Student: The target is a cysteine-rich CPCC domain-containing protein from Listeria booriae: MNHEEEVLLECFCCHYLTIKERGNYEICAVCGWEDDGSNNKEIYSNANHMTLLEGQANFQKKHHSIKTIDLEISLKIREKYFLAE

The starting binder is a nanobody, numbered sequentially rather than by an antibody scheme: QVQLQESGGGLVQAGGSLRLSCTTSGFTLPIYQISWFRQAPGEEREFVGAIEVRSGSTYYADSVKGRFTISRDNAKNTFYLQMNSLKTEDTAVYYCAAVIARPLGNLGYRVTAYWGQGTQVTVSS

The predicted pose of the binder on its target:
Amino acid sequence: MNHEEEVLLECFCCHYLTIKERGNYEICAVCGWEDDGSNNKEIYSNANHMTLLEGQANFQKKHHSIKTIDLEISLKIREKYFLAE
Amino acid sequence: QVQLQESGGGLVQAGGSLRLSCTTSGFTLPIYQISWFRQAPGEEREFVGAIEVRSGSTYYADSVKGRFTISRDNAKNTFYLQMNSLKTEDTAVYYCAAVIARPLGNLGYRVTAYWGQGTQVTVSS
Repeated sequence: MNHEEEVLLECFCCHYLTIKERGNYEICAVCGWEDDGSNNKEIYSNANHMTLLEGQANFQKKHHSIKTIDLEISLKIREKYFLAE
Repeated sequence: QVQLQESGGGLVQAGGSLRLSCTTSGFTLPIYQISWFRQAPGEEREFVGAIEVRSGSTYYADSVKGRFTISRDNAKNTFYLQMNSLKTEDTAVYYCAAVIARPLGNLGYRVTAYWGQGTQVTVSS
């Protein structure tokens, strides 16, 4: 069987599987949230200059207009970022 | 045993149309995404388009936007790539890939992509 695999983590802001290592300040390719490791909606995120709740609300406003530019990333895996269940 | 099987490839004149099928079987977890890729001789494999299964959202490479459409049947075990206004540059082996995500806890997932065997599309001038 021809297959490839990797472990991915859910972005706390948009819920797409875009994060390779939690809390390493990776920037989500879908929504731009910088992952400081916090999943507390009410804590101010210094890296993002807003609370997580505010970031989530901003993403919801843009959800219908977000393009899937991240769908053209690595040729090695040829996988797309996915919405987590 | 998980299987993906492409079909519908063949020889077609430029300007023509062709519909490829990707039939899935043996999956015990929901498929998150079906993607189409293509590879011409001597070239790296190129992304063509994808469908996010839950949302129904579709995405396409710029080179095929407006000409190619991804859809699925009501039984949801077959996905289609409708290719219209075909050009000689579209000649390639077309592959479908299915992505599953097995939860590991703590919002982590083991993401696995399965590939079909490919089907040849040849566009003649």

Where do they meet?

Tutor: The binder's CDR3 and the residue just after it run along the target's N-terminal stretch, pairing backbones with target N2, E4, E6, L8 and E10. CDR1 and CDR3 also reach the region around target F82. All structures and outcomes here are computed, so they are plausible predictions that no measurement has confirmed.

Student: Binder Y59, in CDR2, has no steady target contact. Does the nanobody bind better with Y59Q?

Tutor: No, predicted binding is about the same. The pose shifts, Q59 rests against target L75, and binder R110 gains a salt bridge with target E5. These contacts bring no net benefit, so the start remains our baseline.

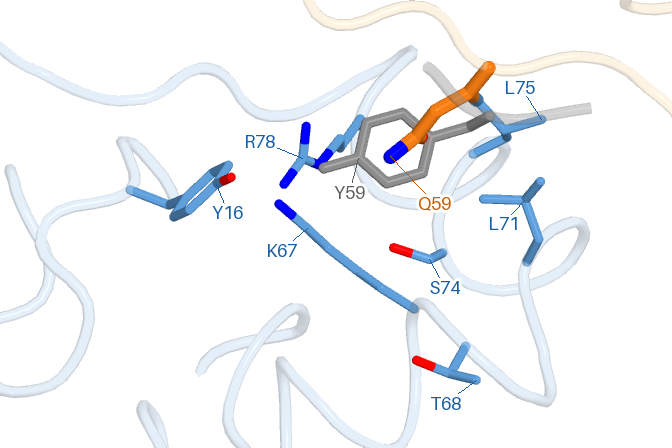
Y59Q near target L71, L75 and R78, with the old side chain gray, the new one orange and target residues blue. Each close-up shows one of several predicted models, with close polar atoms joined by dashes; the text counts only contacts that most of the models share.

Student: In CDR3, L107 lies against target E10 and F12 and shares a backbone hydrogen bond with E10. Tell me whether L107P affects binding.

Tutor: It doesn't appear to in the model. Proline, which has no backbone NH, loses those contacts and only grazes target L9. This end of the pairing seems dispensable.

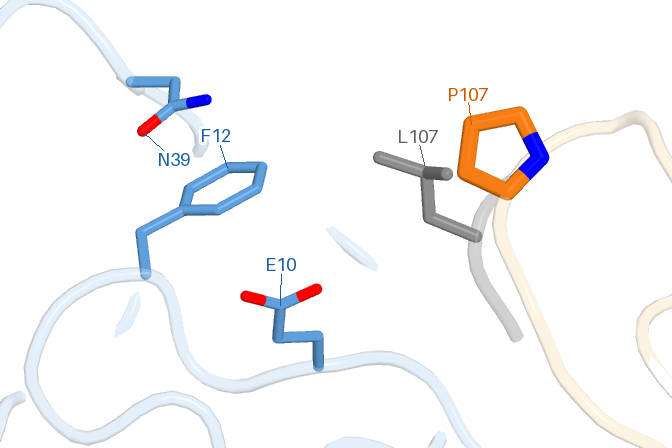
L107P with target E10, F12 and N39.

Student: Y114, at the end of CDR3, sits against target M1 and H3. True or false: the Y114N candidate would outperform the baseline.

Tutor: False, it is predicted to underperform badly. No reliable pose emerges. Small, polar asparagine probably cannot cover the target's N-terminus as the broad ring does.

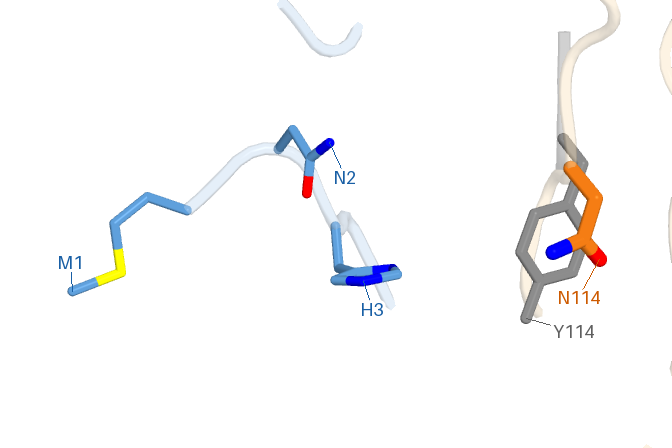
Y114N with target M1, N2 and H3.

Student: Back at the leucine beside target E10 and F12, does L107D make the binder stick better?

Tutor: No, predicted binding stays roughly where it is. Aspartate trades the leucine's contacts for a salt bridge with target R22. Since proline also ties, this position probably contributes little either way.

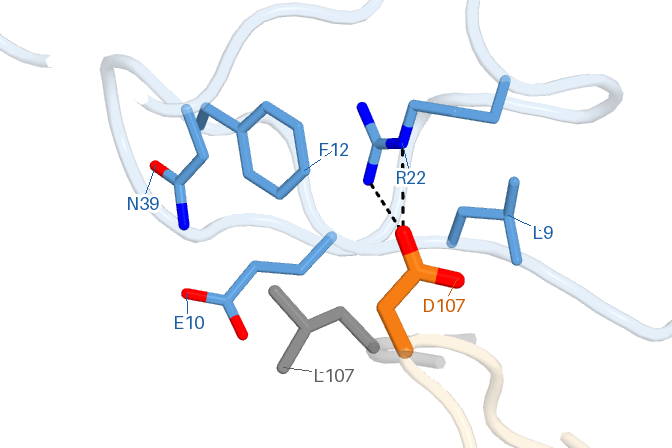
L107D with target E10, F12 and R22.

Student: Suppose Y114K replaces the ring that touches target M1 and H3. What happens to binding?

Tutor: Predicted binding decreases sharply, and the binder's placement becomes uncertain. Lysine is long but flexible and charged. Both replacements here suggest a need for tyrosine's flat packing surface.

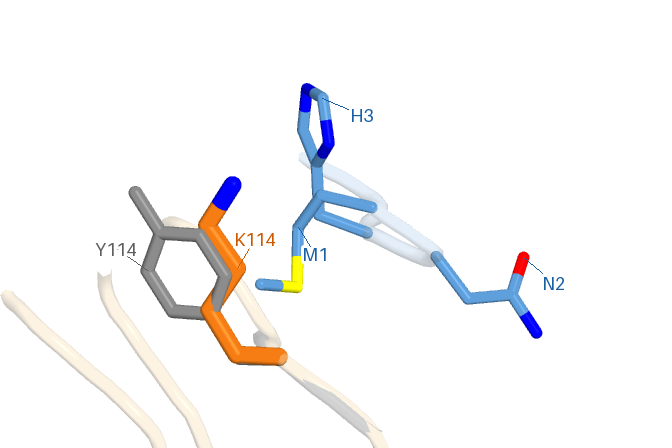
Y114K laid onto the baseline pose, with target M1, N2 and H3.

Student: L104 in CDR3 touches target V7. Is binding better with L104H?

Tutor: No, it is predicted to be worse, with no dependable pose. Leucine against valine is a hydrophobic pairing, which the more polar histidine likely serves poorly.

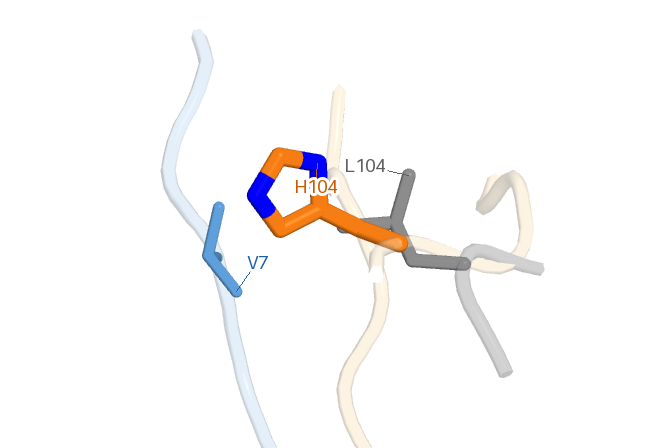
L104H laid onto the baseline pose, with target V7.

Student: G108 in CDR3 just brushes target L8 and L9. Does G108F affect binding?

Tutor: It seems to: modelled binding weakens greatly, and no convincing complex forms. A bulky ring may not fit beside the target strand, or the loop may need a backbone shape that glycine allows.

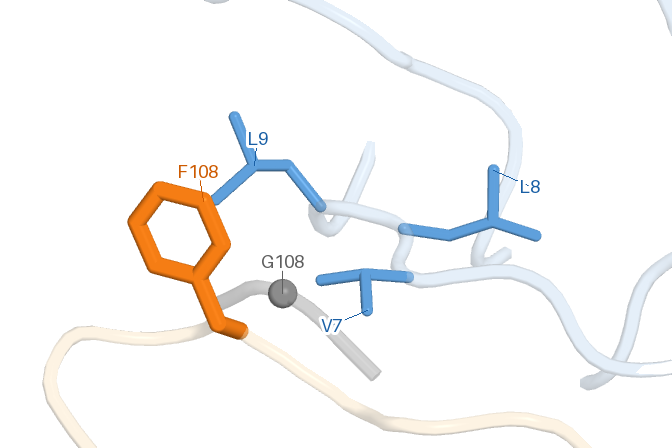
G108F with target V7, L8 and L9.

Student: Q33 in CDR1 leans on target F82. True or false: Q33R would outperform the baseline.

Tutor: True, it is predicted to bind better. Arginine keeps the F82 contact and adds hydrogen bonds to the backbone of target R78 and Y81. Its longer reach and multiple donors probably suit those carbonyl oxygens. This candidate becomes the baseline.

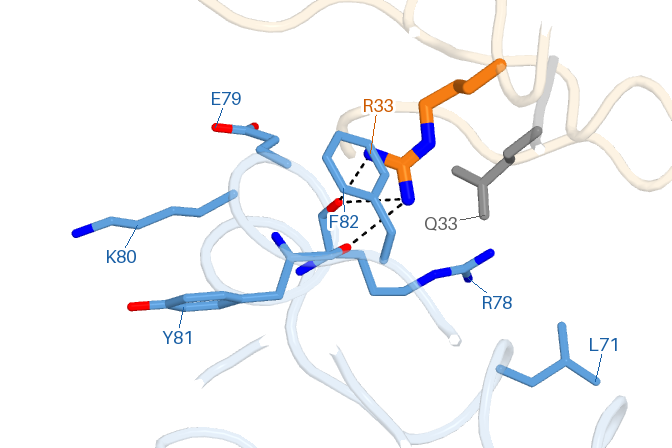
Q33R with target R78, Y81 and F82.

Student: E52 in CDR2 has no consistent target contact in this baseline. Does E52Q make the binder stick better?

Tutor: No, it makes predicted binding far worse and leaves the pose unsettled. The baseline's contacts don't explain this. Glutamine is similar in size but neutral, so the negative charge may matter, perhaps by attracting target R78.

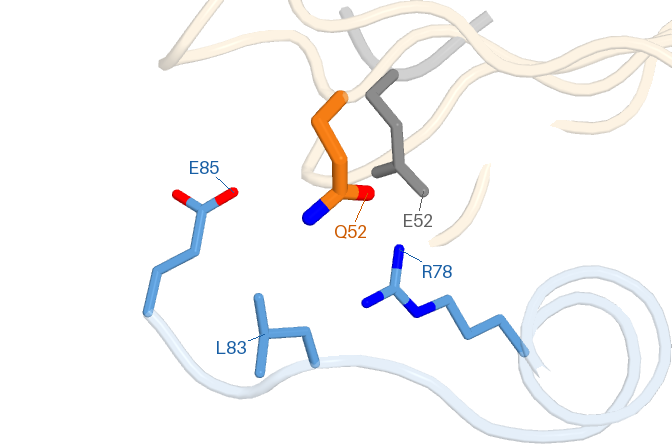
E52Q with target R78, L83 and E85.

Student: Y109 in CDR3 pairs its backbone with target L8 and nestles against target L17 and A84. What happens with Y109M?

Tutor: Expected binding drops steeply, without a trustworthy pose. Methionine is hydrophobic, but that seems insufficient where a rigid aromatic ring spans two target residues.

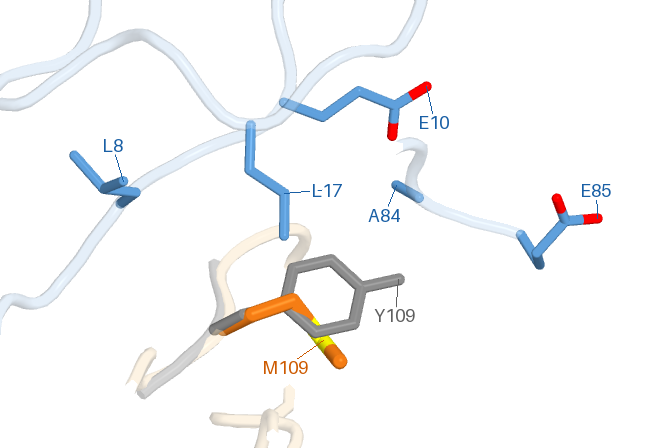
Y109M with target L8, L17 and A84.

Student: A113 in CDR3 makes a backbone hydrogen bond with target E4. Does the nanobody bind better with A113T?

Tutor: No, about the same in the prediction. Threonine keeps that bond and adds nothing, probably because this position works through its main chain.

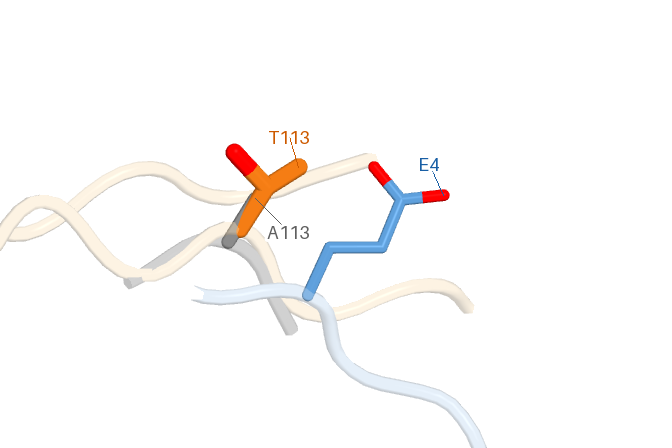
A113T with target E4.

Student: A101 in CDR3 has no lasting contact with the target. Tell me whether A101L affects binding.

Tutor: It seems to: predicted binding improves greatly. Leucine reaches target L17 and F82, likely filling a hydrophobic gap that alanine leaves open. Elsewhere, binder Y32 gains contact with target F82 and a hydrogen bond to the backbone of target L83, while binder Y59 settles against target L75. The baseline now carries Q33R and A101L.

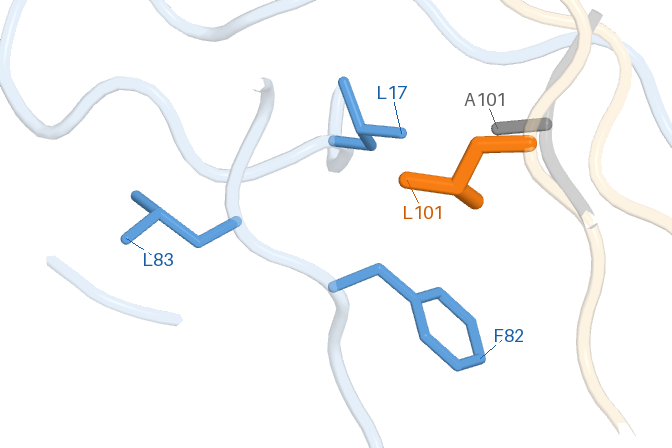
A101L with target L17, F82 and L83.

Student: Binder Y109 still pairs with target L8 and touches L17 and A84. True or false: Y109Q would outperform this baseline.

Tutor: False, it is expected to underperform by a wide margin. Glutamine keeps the backbone bond and the L17 contact but loses A84, and binder Y32 no longer touches target E85. As with methionine, a flexible chain seems a poor substitute for the ring.

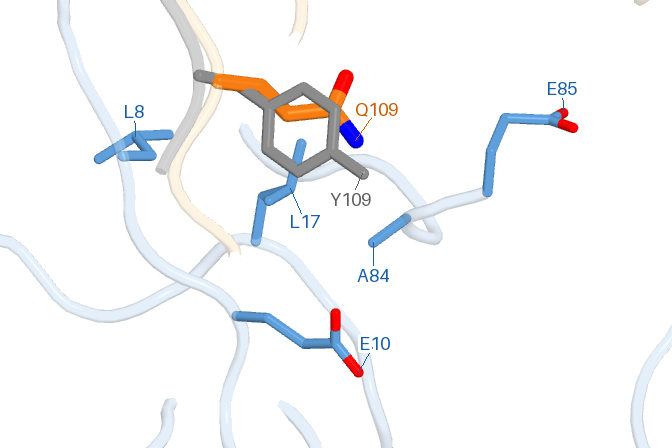
Y109Q with target L8, L17, A84 and E85.

Student: Binder R33 bonds to the backbone of target R78 and Y81 and rests on F82. Does R33D make the binder stick better?

Tutor: No, it makes modelled binding worse. Aspartate loses both bonds and hardly reaches F82, and binder Y59 loses its own hydrogen bond to the backbone of target R78. A short carboxylate cannot donate to carbonyls, which is the likely problem.

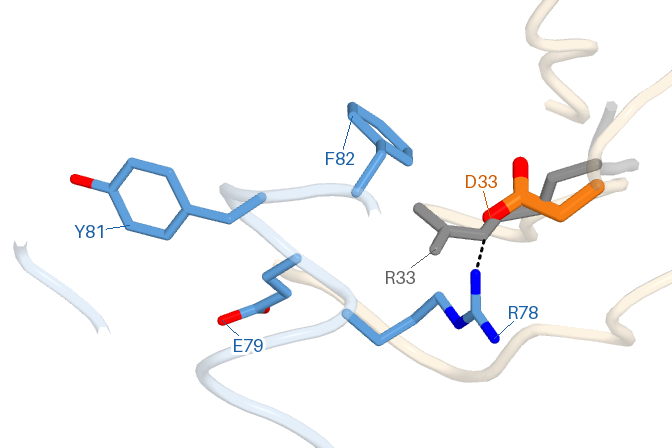
R33D with target R78, E79, Y81 and F82.

Student: V111 in CDR3 pairs its backbone with target E6 and touches target F82. What happens if V111D goes in?

Tutor: Predicted binding falls sharply, and the model cannot place the binder with confidence. Burying a charge against phenylalanine is probably costly and may disrupt the strand pairing too.

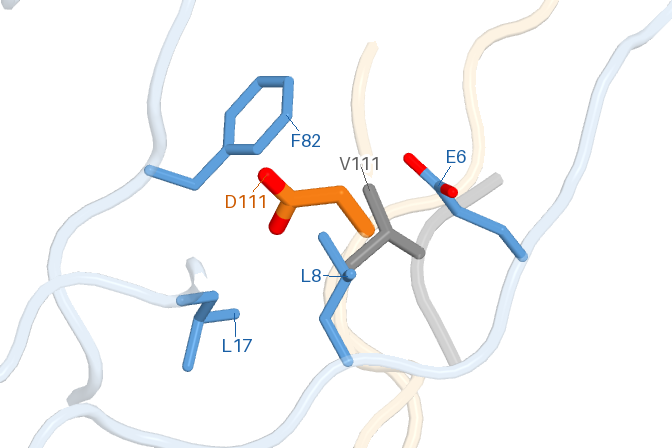
V111D laid onto the baseline pose, with target E6, L8, L17 and F82.

Student: Binder A113 still has its backbone bond with target E4. Is binding better with A113V?

Tutor: No, it is predicted to be about the same. The bond persists, as it does with threonine, so a small branched side chain seems tolerated but unrewarded.

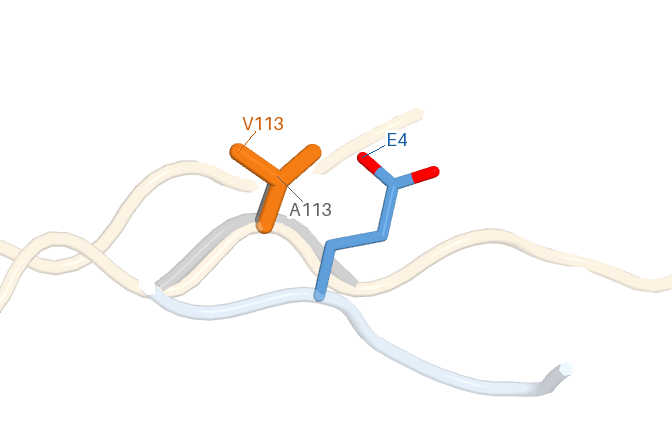
A113V with target E4.

Student: Which candidate comes out best overall?

Tutor: The one carrying Q33R and A101L. It is predicted to bind far better than the start, with moderate confidence in its interface. Its sequence is: QVQLQESGGGLVQAGGSLRLSCTTSGFTLPIYRISWFRQAPGEEREFVGAIEVRSGSTYYADSVKGRFTISRDNAKNTFYLQMNSLKTEDTAVYYCAAVILRPLGNLGYRVTAYWGQGTQVTVSS

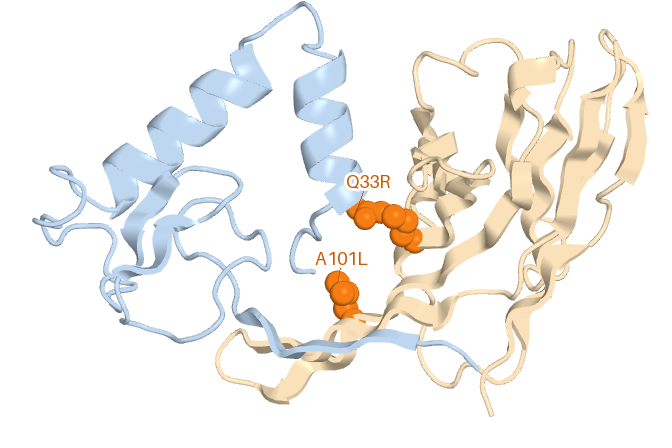
The whole final complex, with the target pale blue, the binder pale orange and the Q33R and A101L side chains as orange spheres.

Student: What does this target want from a binder?

Tutor: The predictions favor a CDR3 that pairs with the target's N-terminal strand and supports that pairing with nonpolar packing. In the binder, that means tyrosine at 109 against target L17 and A84, and tyrosine at 114 against target M1 and H3. It also means aliphatic side chains: L104 on target V7, V111 on target F82, and L101 reaching both target L17 and F82.

Outside CDR3, they favor a long hydrogen-bond donor at binder position 33, where arginine reaches the target's backbone. They also favor keeping binder E52, which forms a salt bridge with target R78 in the final model.

Binder positions 59, 107 and 113 accept the replacements tried without a predicted gain. The changes to avoid are removing the ring at 109 or 114, adding bulk at 108, making 104 more polar, neutralizing 52, and placing an acid at 33 or 111.